Interviewer: The target is the phage derived protein Gp49-like, from Bacteroidales: MCYICTMEKEIRETYHSEEYDKYYNCLDEKIKAKYDYVESIIKTQYVVNKKFVKILEGTEFYEARVSVGTNEYRTIIFAIDARSFMESKRVIFLNSFLKKDTKQYKGEIEIARHIMNKYIVEDNDND

The starting nanobody, numbered sequentially along its chain, is: DVQLQASGGGSVQAGGSLRLSCVASQNVDDFLSTGWYRQVPGSQRERVALIYNGYPYYAGSVEGRFTISRDNAKNSIYLQMNNLKPEDSAVYYCRAKDERSYWGQGTQVTVSS

This is the structural model for those sequences.
């Protein structure tokens, strides 16, 4: 694919919760750059490799995945406008954490659901 | 187009229970979200409970007392309301949403102390 042909527009809009921004803003610049790269992949690629985005089985969420050295960072994300991430055009980043073990997921999913409750309440569909 | 028919409202004493039903003209799984809102005269309509992308979300004031569910075979959405309080008195509306919102007519719930 030629360079000019690959200057594609973004196919997904991304939104950040306050909780996500708080975590992100405390990351050092090297880690932020990796976060930005994965967000760029989410915004531009219809099919996103499982290395970057994976479904959280048994939940309504996906996780964005960032690796820096031996550290694995995870962000719980939600496809706002579609039943699947692949078909979505609008994705919200809810909360983020450094993965230490799989036991963290239950608590982080509950935090993500609390954040979702805030944003659903703020839905201004005034039909 | 999509039509929703709500029913099940009534009068109960505080601490009582009611079950609201909403029958849709098509499969409720076709919608991105389905749920219940309520309105007291003079106030804005507020979210009570919503199934959004398969998971239920509740207003804090009803969590633990109300349960939303659906039956796809019957094109129906339900709201089980337990331990009712006078402040739950309102007209309850069902809603189904994809890119547009579709609203049922209201059903009155009245809780007396």

Designer: All structures and binding effects here are computed, not measured.

Interviewer: Round one makes the binder edits D30E and Y55R. Is that an improvement or a regression?

Designer: A large predicted regression, so both are dropped. Y55, in CDR2, lies against the target's T59, E60 and R113 and hydrogen bonds to its backbone at G58 and T59, while D30, in CDR1, only grazes target R83. The variant has no reliable placement. Arginine may lose the ring's packing and repel R113, though the edits aren't separated.

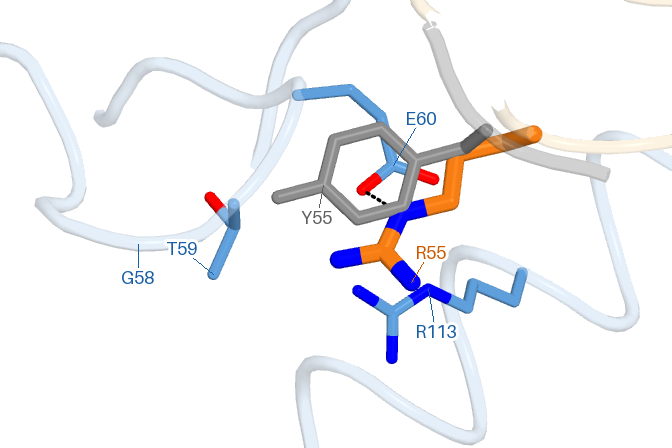
Y55R beside target G58, T59, E60 and R113, with the old side chain gray, the new one orange and target residues blue. Here and below, any dashes link polar atoms that lie close in one sampled model; only those that persist from model to model count as bonds in the text.

Interviewer: Would F31Y and N53S be worth keeping?

Designer: Yes, predicted binding improves, and this becomes the running best. Binder position 31 skims target R83 with either ring, and position 53 rests on target F78 before and after. The smaller serine may fit more easily there, but the contacts don't explain the gain.

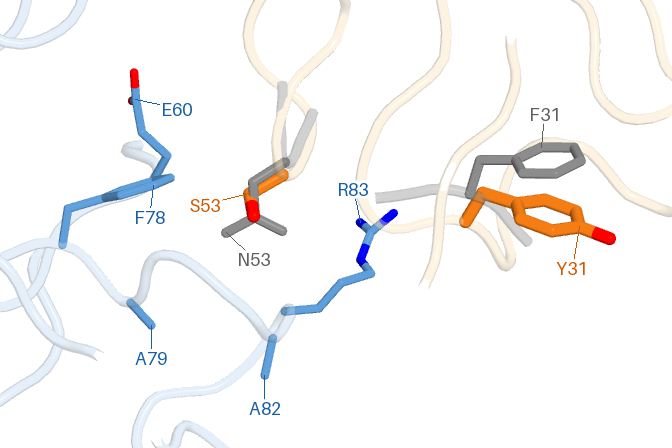
N53S and F31Y with target E60, F78, A82 and R83.

Interviewer: Are Y52Q and S53N likely to harm binding?

Designer: Yes, they are predicted to be harmful, and neither stays. Y52, in CDR2, covers the target's hydrophobic F78, M116 and I120 and hydrogen bonds to its I80 backbone. Glutamine keeps that bond and adds one to target N124, but loses M116. Asparagine at 53 loosens the contact with F78. The extra polar bond apparently doesn't repay the lost packing.

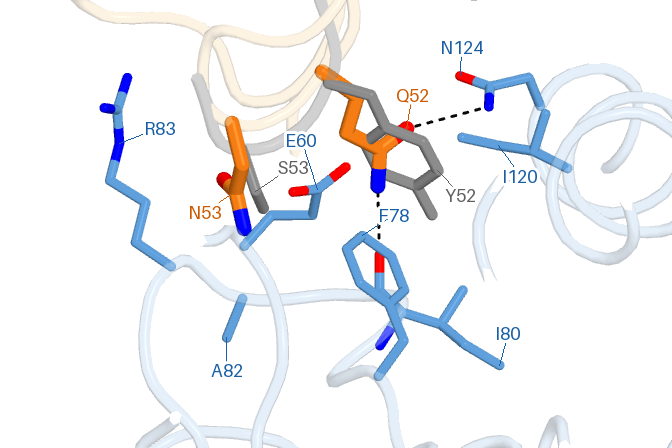
Y52Q and S53N with target F78, I80, I120 and N124.

Interviewer: What are Y31F and D98S likely to do to binding?

Designer: Likely nothing, by the prediction, so the running best stands. Binder position 31 still brushes target R83, and position 98, in CDR3, makes no lasting contact either way. This hints that the Y31 hydroxyl matters little.

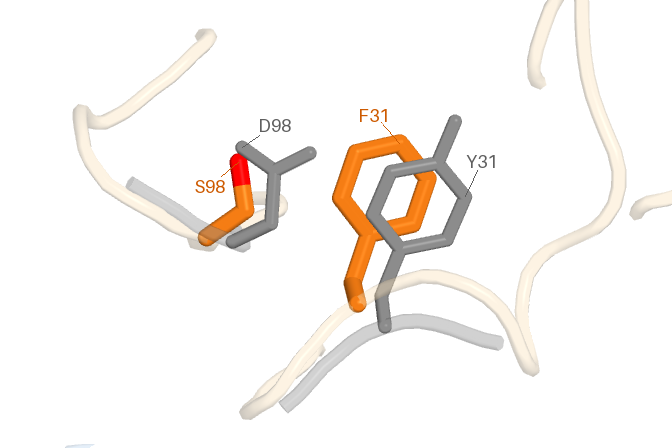
Y31F and D98S, with no target residue close enough to draw.

Interviewer: Should I expect Y52T and S101G to boost binding?

Designer: No, expect a decline, and both are discarded. Threonine hardly reaches target F78 and M116, and loses the I120 contact and the I80 bond. Binder position 101, in CDR3, stays marginal to target D127. The binder's D30 gains a backbone hydrogen bond to target R83, but the loss of the large ring probably outweighs it.

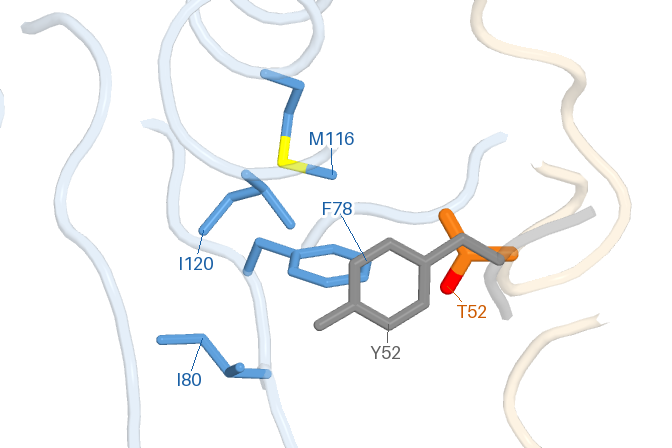
Y52T with target F78, I80, M116 and I120.

Interviewer: Is the D30T and Y58H variant an improvement or a regression over the running best?

Designer: A predicted improvement, and both edits carry forward. T30 lightly touches target R83, where aspartate had no stable contact. H58, in CDR2, makes a backbone hydrogen bond to target N117, which Y58 only brushed in the previous running best. Y58 made that bond in the starting design, so I suspect a subtle change in how the loops sit. Neither edit can take sole credit.

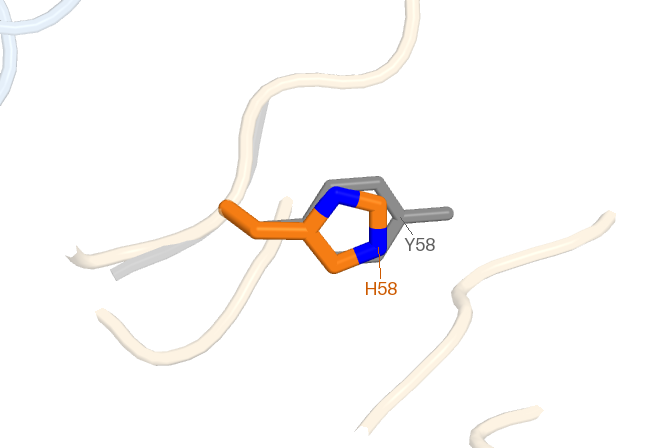
Y58H, with no target residue near enough to be shown.

Interviewer: If L50F and Y52F were adopted, would they be worth keeping?

Designer: No, predicted binding declines sharply, and no dependable complex emerges. L50, in CDR2, just reaches target I120, and a bulkier ring could crowd that spot. Phenylalanine at 52 stays aromatic but lacks the hydroxyl that presumably bonds to the target's I80 backbone. Either could be responsible.

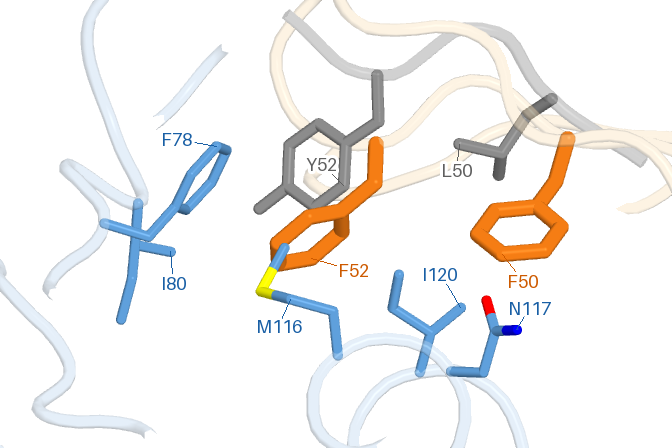
Y52F and L50F with target F78, I80, M116, N117 and I120.

Interviewer: Are Y52V and Y57Q likely to be harmful?

Designer: Yes, very harmful in the prediction, so they are rejected. Y57, also in CDR2, lies along the target's helical R113, M116, N117 and I120 and hydrogen bonds to its E60. With both tyrosines replaced, the binder finds no convincing position, plausibly because neither replacement offers a broad ring to cover that surface.

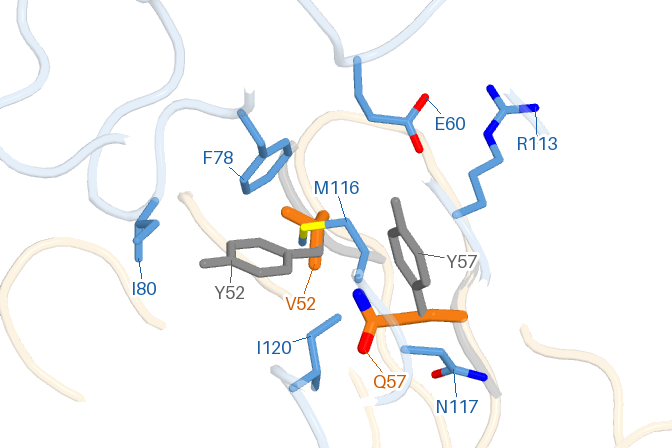
Y57Q and Y52V laid onto the earlier design's pose, with target E60, F78, R113, M116 and I120.

Interviewer: What are R95Y and K97R likely to do?

Designer: Likely enhance binding, as computed, and this is the new running best. Both CDR3 positions form salt bridges with target D125 in the starting design, but neither has a steady contact going into this round. Afterwards Y95 still has none, and R97 merely grazes target D127. The contacts leave this gain unexplained.

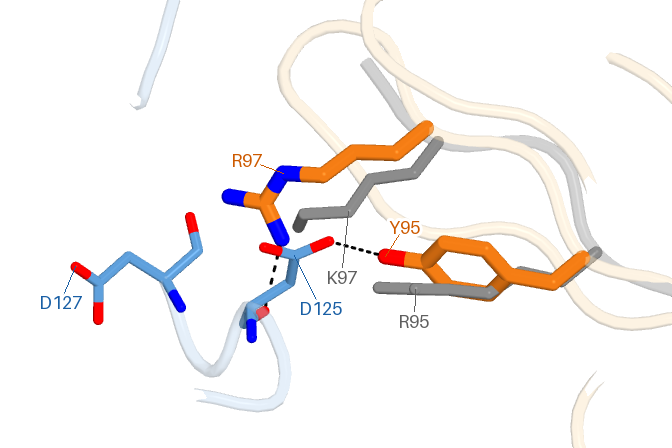
R95Y and K97R with target D125 and D127.

Interviewer: Should I expect a boost from S53T and H58Q?

Designer: No, expect a steep decline, so neither is kept. Q58 retains the backbone bond to target N117, but T53 only skims target F78, the binder shifts, and its D29 loses a backbone bond to target R83. Threonine's extra methyl may fit poorly where serine sits snugly, although H58Q could contribute.

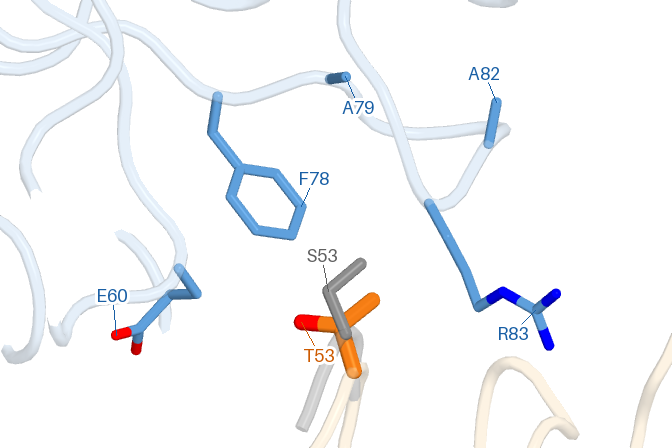
S53T with target E60, F78, A82 and R83.

Interviewer: Do L32I and Y57E make an improvement or a regression?

Designer: A large predicted regression, and the running best holds. The variant's placement is uncertain. L32, in CDR1, nestles against target D81 and A82, and isoleucine's branching near the backbone may spoil that fit. Glutamate at 57 removes the ring from the target's helix and could bring a negative charge near its E60.

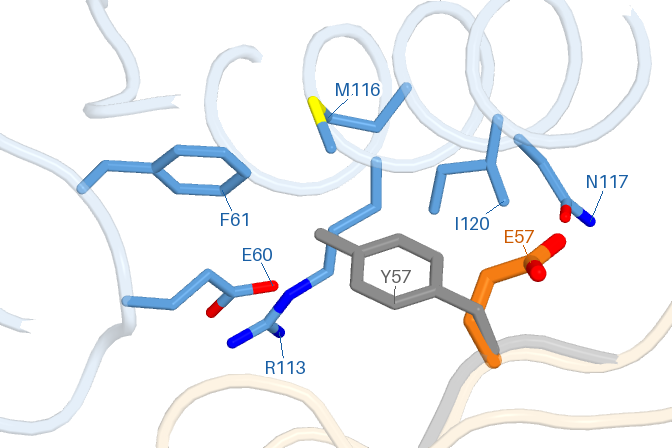
Y57E laid onto the earlier design's pose, with target E60, R113, M116, N117 and I120.

Interviewer: Would L32W and Y52H be worth adopting?

Designer: No, modelled binding falls a long way. W32 still meets target D81 and A82. H52 keeps target F78, I120 and the I80 bond, but loses M116, as glutamine did. Elsewhere, binder R47 gains contact with target V121, while binder R97 comes close to the like-charged target R90. Lost packing, repulsion or tryptophan's bulk could each play a part.

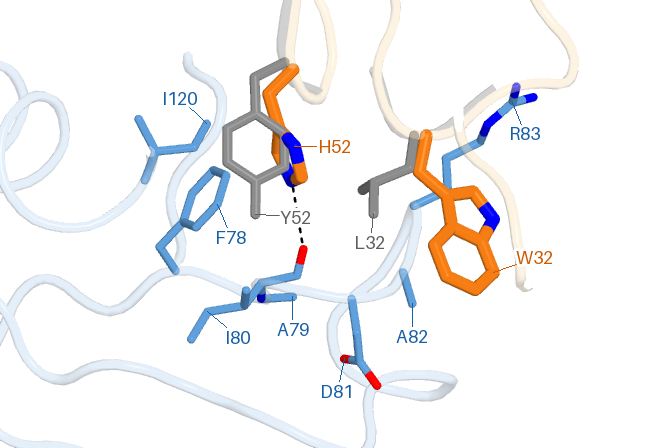
Y52H and L32W with target F78, I80, D81, A82 and I120.

Interviewer: Are S53T and Y57A likely to hurt binding?

Designer: Yes, they are expected to hurt it badly, and both are set aside. No trustworthy bound arrangement appears. Alanine can't supply Y57's broad contact with the target helix or its bond to target E60. Threonine may again disturb the fit at target F78, so I can't blame alanine alone.

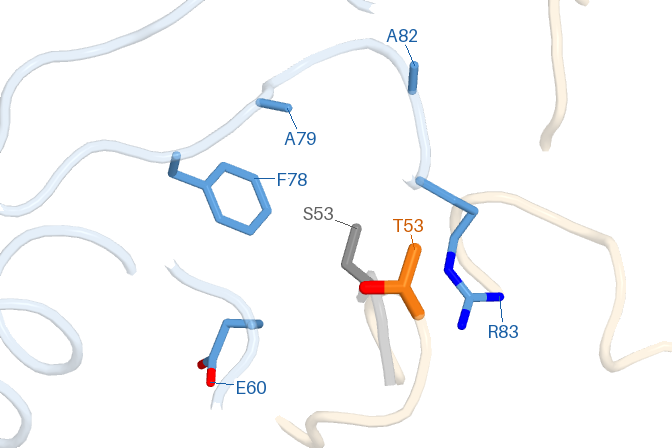
S53T laid onto the earlier design's pose, with target E60, F78, A82 and R83.

Interviewer: What are Y31R and L32V likely to do to binding?

Designer: Likely diminish it greatly, going by the prediction, so the running best stays. There, Y31 makes a backbone hydrogen bond to target R83 and L32 sits against target D81 and A82. The variant has no clear binding position. Arginine might repel R83, and valine may be too short to replace leucine.

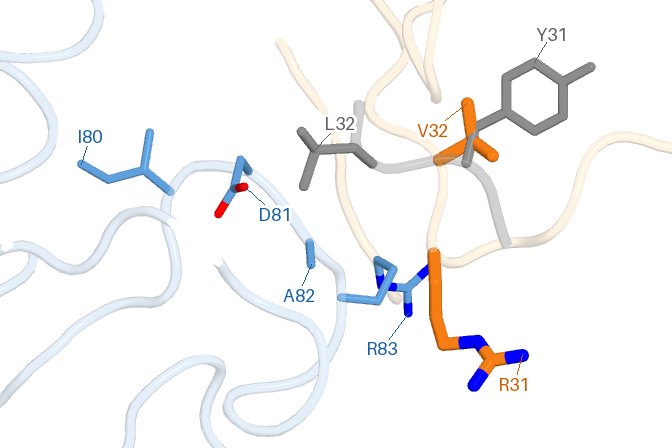
L32V and Y31R laid onto the earlier design's pose, with target I80, D81, A82 and R83.

Interviewer: Should I expect Y52G and Y55F to boost binding?

Designer: No, expect a severe drop, and neither carries forward. The complex can't be modelled with confidence. Glycine removes the whole side chain that covers target F78, M116 and I120. Phenylalanine could in principle preserve Y55's packing against target E60 and R113, so I suspect position 52 more, though this round can't establish that.

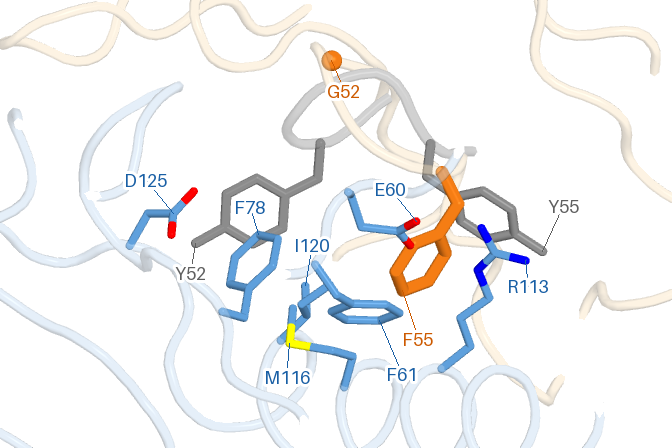
Y52G and Y55F laid onto the earlier design's pose, with target E60, F78, R113, M116 and I120.

Interviewer: Is the Y57V and H58L variant an improvement or a regression?

Designer: A large predicted regression, so it is dropped. Again the binder has no reliable placement. Valine is hydrophobic but lacks tyrosine's reach along the target helix and its hydroxyl for target E60. H58 bonds to target N117 through its backbone, which leucine could also do, so its share is unclear.

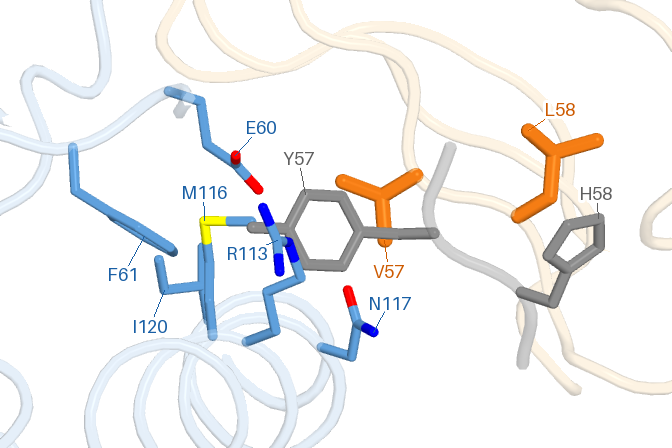
Y57V and H58L with target E60, R113, M116, N117 and I120.

Interviewer: Which design is best overall?

Designer: The one from round nine, carrying D30T, F31Y, N53S, Y58H, R95Y and K97R. It is predicted to be far better than the start, with a confidently modelled interface: DVQLQASGGGSVQAGGSLRLSCVASQNVDTYLSTGWYRQVPGSQRERVALIYSGYPYHAGSVEGRFTISRDNAKNSIYLQMNNLKPEDSAVYYCYARDERSYWGQGTQVTVSS

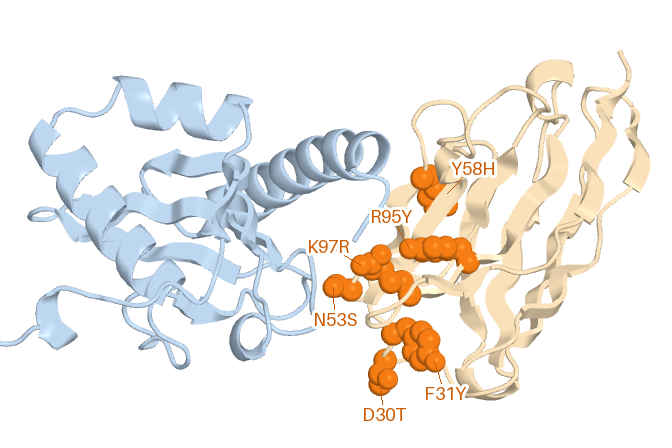
The final complex, with the target pale blue, the binder pale orange and side chains that differ from the start as orange spheres.

Interviewer: What does this target want from a binder?

Designer: The predictions favor tyrosines at binder positions 52 and 57, each combining broad packing with a hydrogen bond. Y52 covers target F78, M116 and I120 and bonds to the I80 backbone, while Y57 follows the target helix from R113 to I120 and bonds to E60. Around them, the favored binder has a small serine at 53 against target F78, tyrosine at 55 against target E60 and R113, and leucine at 32 against target D81 and A82.

Polar contacts complete the modelled interface. The backbone of binder residues 29 to 31 holds target R83, the binder's H58 backbone and framework R47 hold target N117, and its framework Y37 bonds to target N124. CDR3 makes little direct contact and seems more tolerant of change.

The predictions argue against replacing the binder's Y52, Y57, Y55 or L32, or enlarging S53, since every variant that does so fares worse. Those edits all come in pairs, so the case is strongest at 52 and 57, where many different replacements point the same way.